# Side-chain replacements in a minibinder against a ricin B lectin domain

A loop arginine, with a charged tip and a long aliphatic stem, stood out among the mostly small or nonpolar residues of the site on the target, a ricin B lectin domain-containing protein from *Agaricus bisporus*.

Target sequence: MIITHTAMAQSQWLTNGTFLIASRTNGNQVLAVQDGRLTTGVSIVVTNTQSTQNGAAIWSYHFDNMLINKRSGLALSVRRINATSGVSPGTKVVQEHINTNPTGMVQEWNYFAATGQIHPSFAGDSCITAGSQLNRGVATIERCVAGRVEQSWTVVALPS

Starting minibinder, 63 residues: MSDADDAYLFEYELYDPDSGTYQTGAAYLPLEGSEEESEEWLRNLLEDYARSVGYEFVSVERR

Co-folded model of the target and the binder:
Amino acid sequence: MIITHTAMAQSQWLTNGTFLIASRTNGNQVLAVQDGRLTTGVSIVVTNTQSTQNGAAIWSYHFDNMLINKRSGLALSVRRINATSGVSPGTKVVQEHINTNPTGMVQEWNYFAATGQIHPSFAGDSCITAGSQLNRGVATIERCVAGRVEQSWTVVALPS
Amino acid sequence: MSDADDAYLFEYELYDPDSGTYQTGAAYLPLEGSEEESEEWLRNLLEDYARSVGYEFVSVERR
Repeated sequence: MIITHTAMAQSQWLTNGTFLIASRTNGNQVLAVQDGRLTTGVSIVVTNTQSTQNGAAIWSYHFDNMLINKRSGLALSVRRINATSGVSPGTKVVQEHINTNPTGMVQEWNYFAATGQIHPSFAGDSCITAGSQLNRGVATIERCVAGRVEQSWTVVALPS
Repeated sequence: MSDADDAYLFEYELYDPDSGTYQTGAAYLPLEGSEEESEEWLRNLLEDYARSVGYEFVSVERR
């Protein structure tokens, strides 16, 4: 059977509606566009829920496994090293226009609620990792480490 | 959403005083800490969120 499979389920994003992506690091922080900025290349950070007033911490699903910021309309993204190998550890998570050219940008993500990990769809050993306050909360891609709280995210579905 | 047997499922309710309606939502939380700790963390997050959007927190319960 299954299993697993199902489990498989692989992507567990809500395909309708909006949601917060929350981390327990430093208390109650959420993924948001830094300072609510609207331009491409801006870092994605963990910050307090105050950012949700202007939509900077609110995300929605966009086919195929992309996450779009409600305030900016831009996609959660990381630059690739190349089309097949994935992403260098330490690379910042940013917002960018949806890119149909797969060689430049990682914009498709899988979420696993049991671990809270968020992986590029093609690379299961890389995880979105909450940044420390020393680095202004900038989120990065890092190697996945089981149990690491900075890689454990909770998706909170918001009322429609 | 695919079932994640090892996660807490919570449902919550907020109140929007401008529209007079109750707003409901849900969250799956990784099993980190006890259910009680997870509920308290989620409650605090939702209270902060509700305040930021002008809503009032009503309840959160495990399902």

All structures and effects on binding were computed, and none was measured. Each mutant was compared with the parent, the best design up to that point, and its replacements were discarded unless stated otherwise. Replaced residues always belong to the binder.

## Strand 2 and the flanking helix and loops

The first mutant combined Y28D and L29F in strand 2, where Y28 grazed target Y111, T154 and V155, and L29 rested on target T154. The pair was predicted to impair binding. F29 reached target R24 as well as T154, while D28 made only marginal contact. Aspartate is poorly suited to strands, which may have outweighed the added packing.

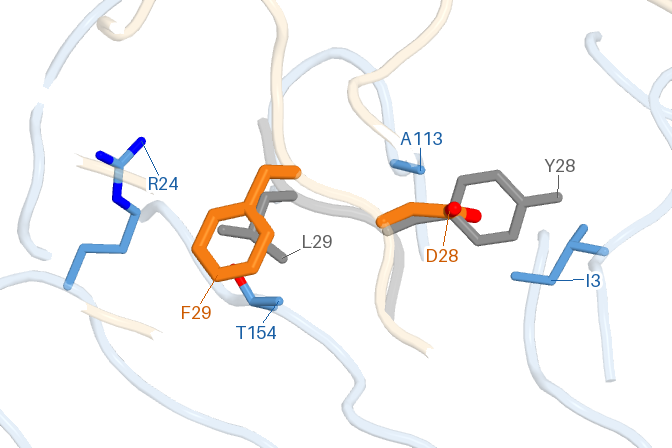
Y28D and L29F near target I3, R24, A113 and T154, with old side chains gray, new ones orange and target residues blue. In every panel, a dashed line is a polar contact in that particular model; only those that persist from model to model count as bonds in the text.

Q23A and Y49N replaced a strand 2 glutamine lying against target P159 and a helix 1 tyrosine covering target L20 and L158. Predicted binding fell sharply. A23 still met P159, but N49 hydrogen-bonded to target N28 and T49 instead of covering the leucines, probably a poor trade for hydrophobic burial.

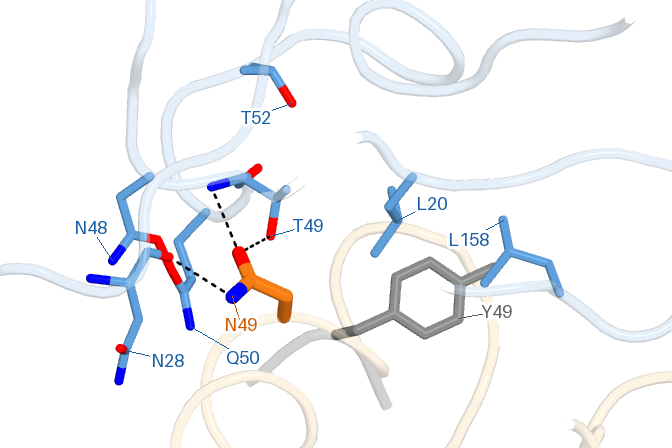
Y49N with target L20, N28, T49 and L158.

In strand 2, G25L and A27D changed a glycine that brushed target A157 and an alanine seated on target V156. This mutant was predicted to bind less well. L25 contacted target residues 157–159 and D27 bonded to the A157 backbone, but the binder shifted, and its A26 lost a backbone hydrogen bond to A157. The new contacts apparently came at the expense of strand pairing.

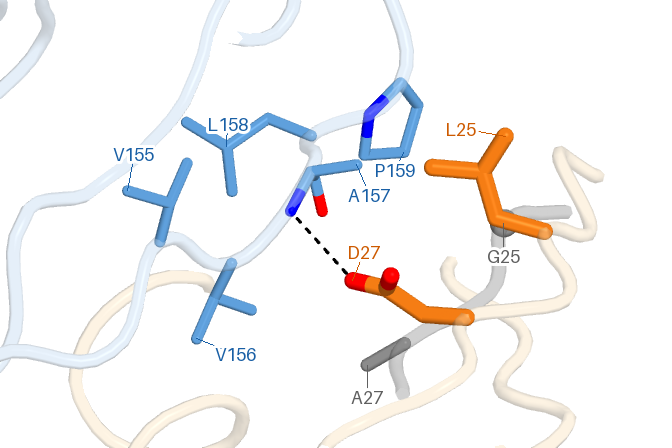
G25L and A27D along target V155 to P159, with the old binder laid onto the new pose.

A4L and E32K altered two loops. A4 had skimmed target A114, and E32 had hydrogen-bonded to target R24 and S152. Predicted binding was essentially unchanged. L4 found no steady partner and K32 kept the S152 bond, suggesting that a negative charge was unnecessary at position 32.

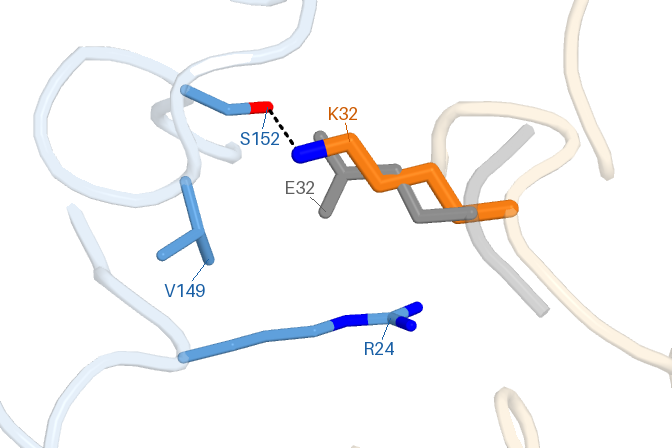
E32K beside target R24, V149 and S152.

A27L and Y28L replaced the alanine on target V156 and its lightly engaged neighbor. Together they were predicted to impair binding severely. The binder could not be placed reliably, leaving no contacts to explain the result, although crowding at position 27 was plausible.

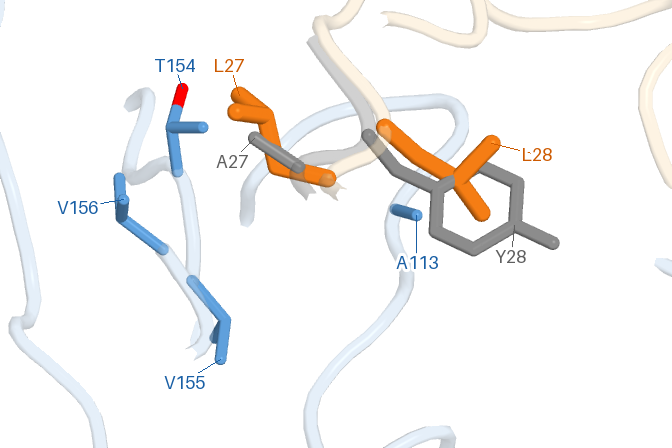
A27L and Y28L with target A113, T154, V155 and V156.

## Helix 1 and the adjoining strands

A26V and Y49M changed the alanine paired with the target A157 backbone and the tyrosine over target L20 and L158. A large loss of binding was predicted. Both sets of contacts survived, and binder A7 gained one with target A113, so the contacts did not explain the loss.

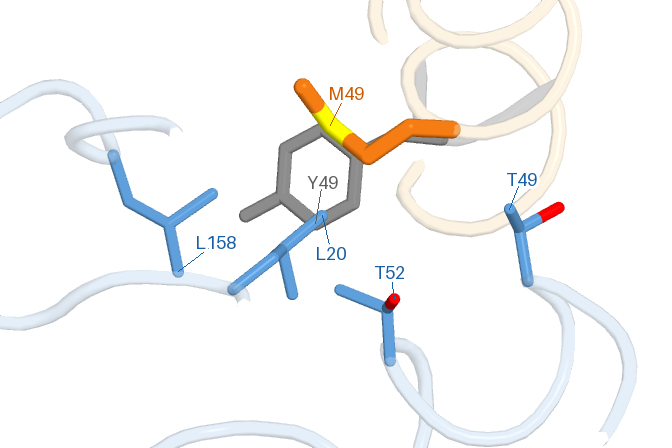
Y49M among target L20, T49, T52 and L158.

L45Q and S52T lay in helix 1, where L45 pressed against target A22 and N28 and S52 scarcely reached target T49. The replacements were predicted to impair binding greatly, and no dependable binding arrangement emerged. Burying a polar amide in place of leucine was one possible cause.

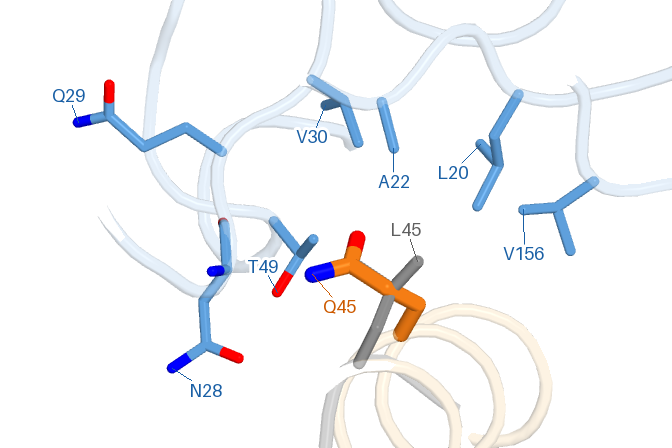
L45Q near target L20, A22, N28 and V156.

A27V enlarged the alanine on target V156, while W41H replaced a helix tryptophan that spanned target A22, R24, N28 and T154 and hydrogen-bonded to G27 and N28. Modelled binding was far weaker. V27 stayed on V156, and H41 bonded to G27 and T154 but packed only against R24. Binder A26 also lost its backbone bond, so both reduced coverage and disturbed pairing may have contributed.

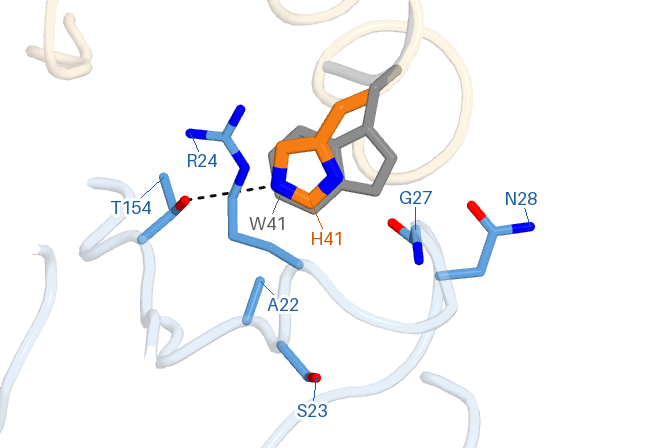
W41H with target A22, R24, G27, N28 and T154.

P30L and Y49E replaced a loop proline loosely surrounded by target R24 and residues 113–116 and 152–154, and the tyrosine on the two target leucines. This combination was predicted to impair binding heavily and yielded no trustworthy pose. A carboxylate facing leucines or a less rigid loop could have been responsible.

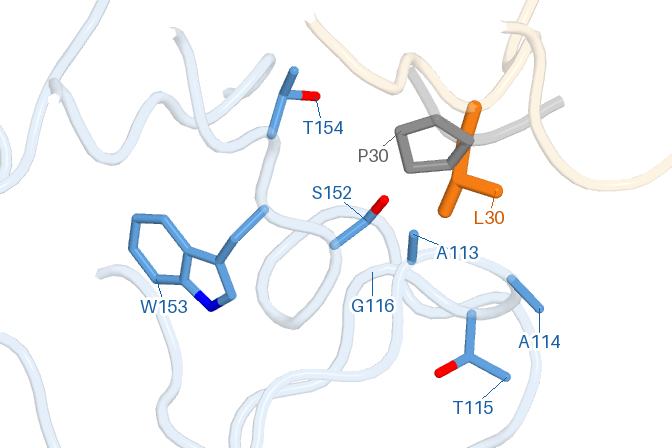
P30L between target residues 113–116 and 152–154.

L9Y, at a strand 1 position without steady target contact, was paired with S52T, at the serine just touching target T49. The mutant was predicted to improve binding and became the parent. Y9 remained unengaged, whereas binder T52 hydrogen-bonded to target T49 and Q53 and packed against Q50 and Q53; binder A7 also met target A113. Threonine, which adds a methyl while keeping a hydroxyl, plausibly suited this polar helix, although neither replacement was tested alone. Its acceptance here pointed to L45Q as the likelier cause of the earlier loss.

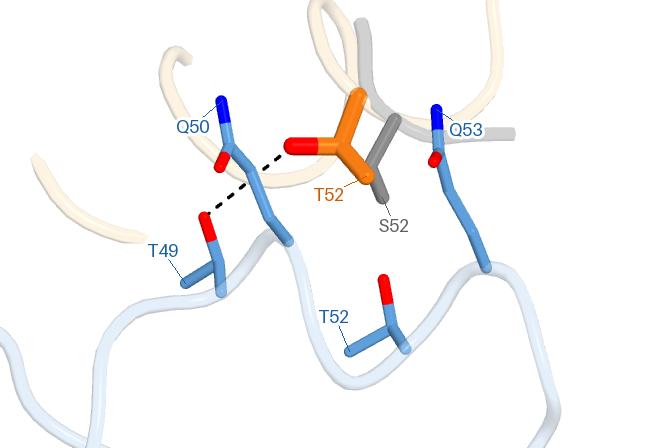
S52T against target T49, Q50, T52 and Q53.

D3R and Y12F changed a loop aspartate that grazed target I3 and a strand 1 tyrosine that lay on target V156 and P159 and bonded to the A157 backbone. The prediction showed little change in binding. R3 had no stable contact, and F12 kept the packing without the hydrogen bond, implying that the ring mattered more than the hydroxyl.

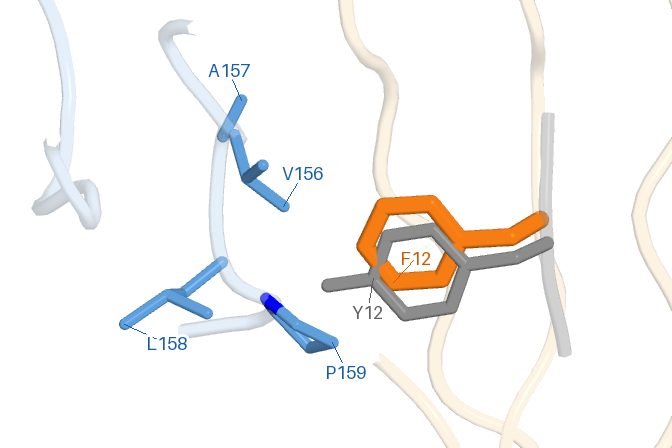
Y12F beside target V156, A157, L158 and P159.

L29W and W41Y replaced the leucine on target T154 and the tryptophan contacting target A22, R24, N28 and T154. They were predicted to impair binding. W29 added contact with R24, and Y41 bonded to the target S23 and R24 backbone but gave up A22, N28 and T154. As with histidine, a single ring seemed unable to cover the surface occupied by the indole.

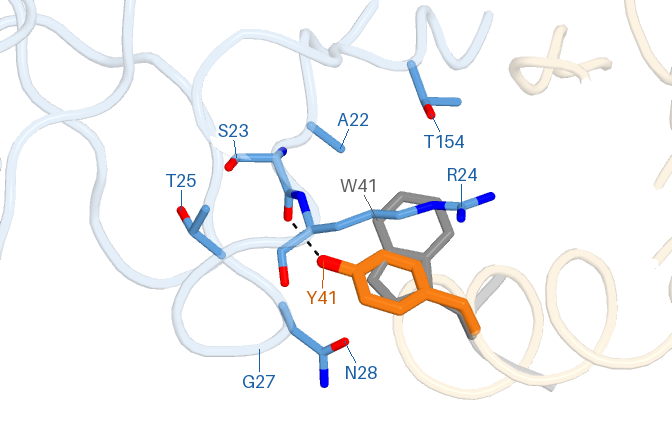
W41Y with target A22, S23, R24, N28 and T154.

A27L and L42I approached target V156 from the strand and the helix, where A27 had packed against it and L42 had only brushed it. Predicted binding dropped steeply. L27 retained the contact, I42 had no steady partner, and binder W41 lost its bond to target N28. Extra bulk at position 27 may have disturbed the seating of the helix.

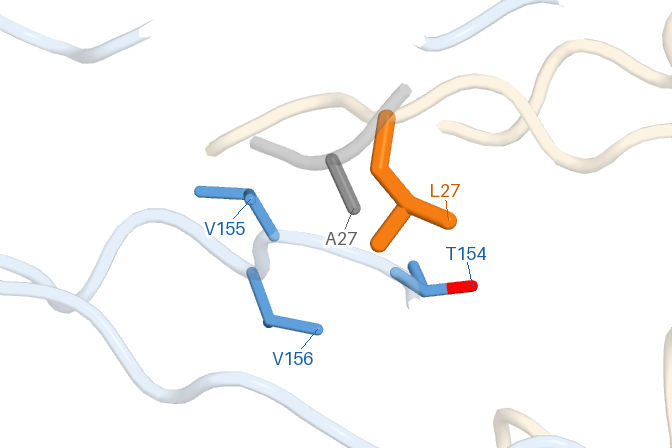
A27L facing target T154, V155 and V156.

## The strands and the loop after strand 2

L31F and E32L changed adjacent loop residues. L31 shared a backbone hydrogen bond with target A114, and E32 bonded to target S152. Binding was predicted to improve, and both replacements were carried into the new parent. F31 preserved the backbone bond, while L32 packed against target G147, V149 and S152 and bonded through its backbone to target R24. Binder P30 also settled against target G116 and S152. Leucine probably exploited a nonpolar patch, though its effect was not separated from that of F31.

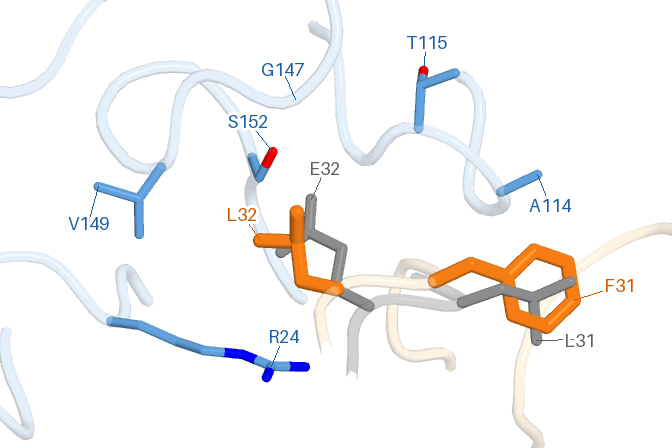
L31F and E32L with target R24, A114, G147, V149 and S152.

Y12F and Y28N replaced two tyrosines. Y12 contacted target V156, A157 and P159, and Y28 now rested on target A113 and paired with the V155 backbone. Modelled binding stayed about level. Both positions kept their packing but lost their hydrogen bonds, which therefore appeared dispensable in this parent.

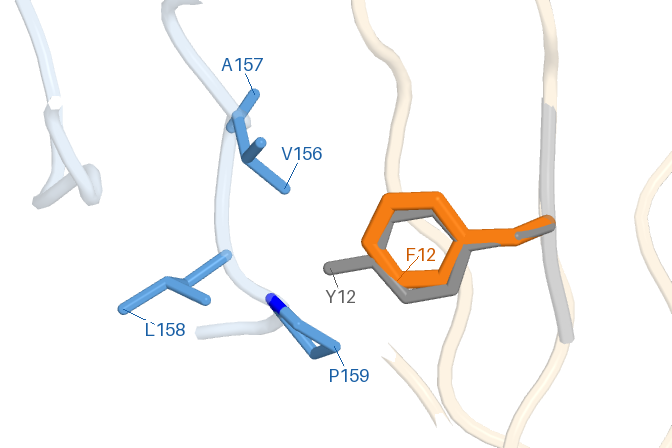
Y12F near target V156, A157, L158 and P159.

Q23E and L32D introduced acids at the glutamine on target P159 and the leucine on target G147, V149 and S152. The pair was predicted to impair binding. E23 still touched P159, but D32 held only a hydrogen bond to S152. Given that glutamate and lysine had behaved alike, nonpolar coverage seemed more valuable than charge at position 32.

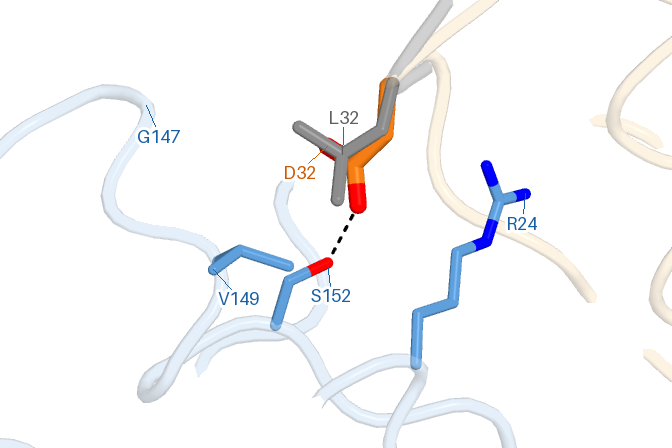
L32D beside target R24, G147, V149 and S152.

A27M and L29I altered the strand residues lying on target V156 and T154, respectively. Weaker binding was predicted. M27 reached target V156 and A157, but I29 hardly met T154, the binder shifted, and its A26 lost the backbone bond to A157. A larger residue at position 27 may again have displaced the strand.

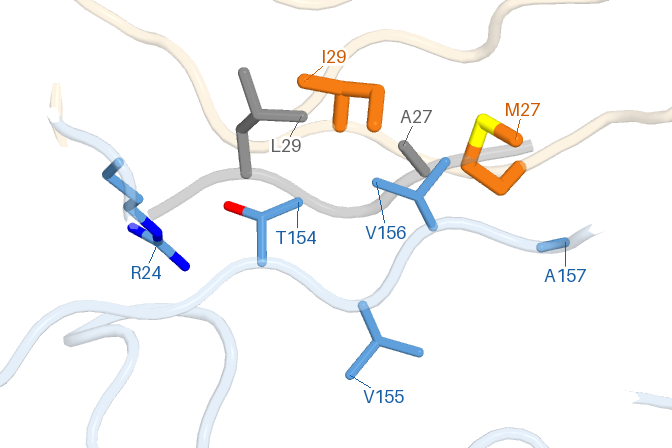
A27M and L29I with target R24, T154, V156 and A157.

## The interface as a whole

The best design carried L9Y, L31F, E32L and S52T. Its interface was modelled with confidence, and it was predicted to bind far better than the starting minibinder.

Final sequence: MSDADDAYYFEYELYDPDSGTYQTGAAYLPFLGSEEESEEWLRNLLEDYARTVGYEFVSVERR

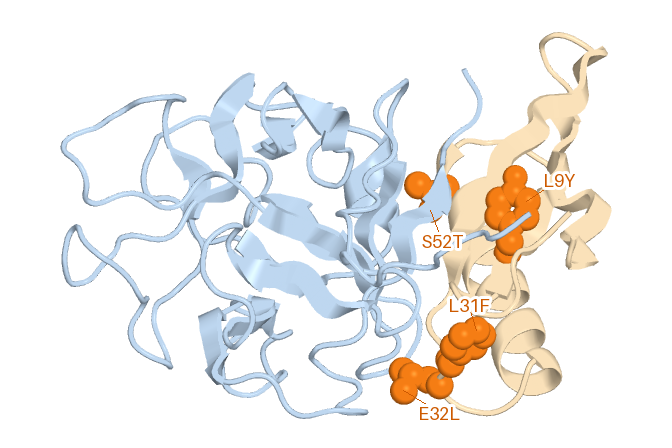
The final complex, with the target pale blue, the binder pale orange and side chains differing from the start as orange spheres.

The predictions favored a binder strand lying close along target T154 to A157, with backbone pairing at binder position 26, a small alanine at 27 and leucine at 29. On the binder helix, they favored tryptophan at 41 beside target R24, leucine at 45 over target A22, tyrosine at 49 over target L20 and L158, and threonine at 52 against the polar target helix. A nonpolar residue at 32 suited the patch around target V149, while either tyrosine or phenylalanine served at 12.

Because replacements came in pairs, these preferences remained inferences. The predictions argued against enlarging position 27, shrinking the aromatics at 41 and 49, making 45 or 49 more polar, and placing aspartate at 32, even where the new side chain could form a hydrogen bond.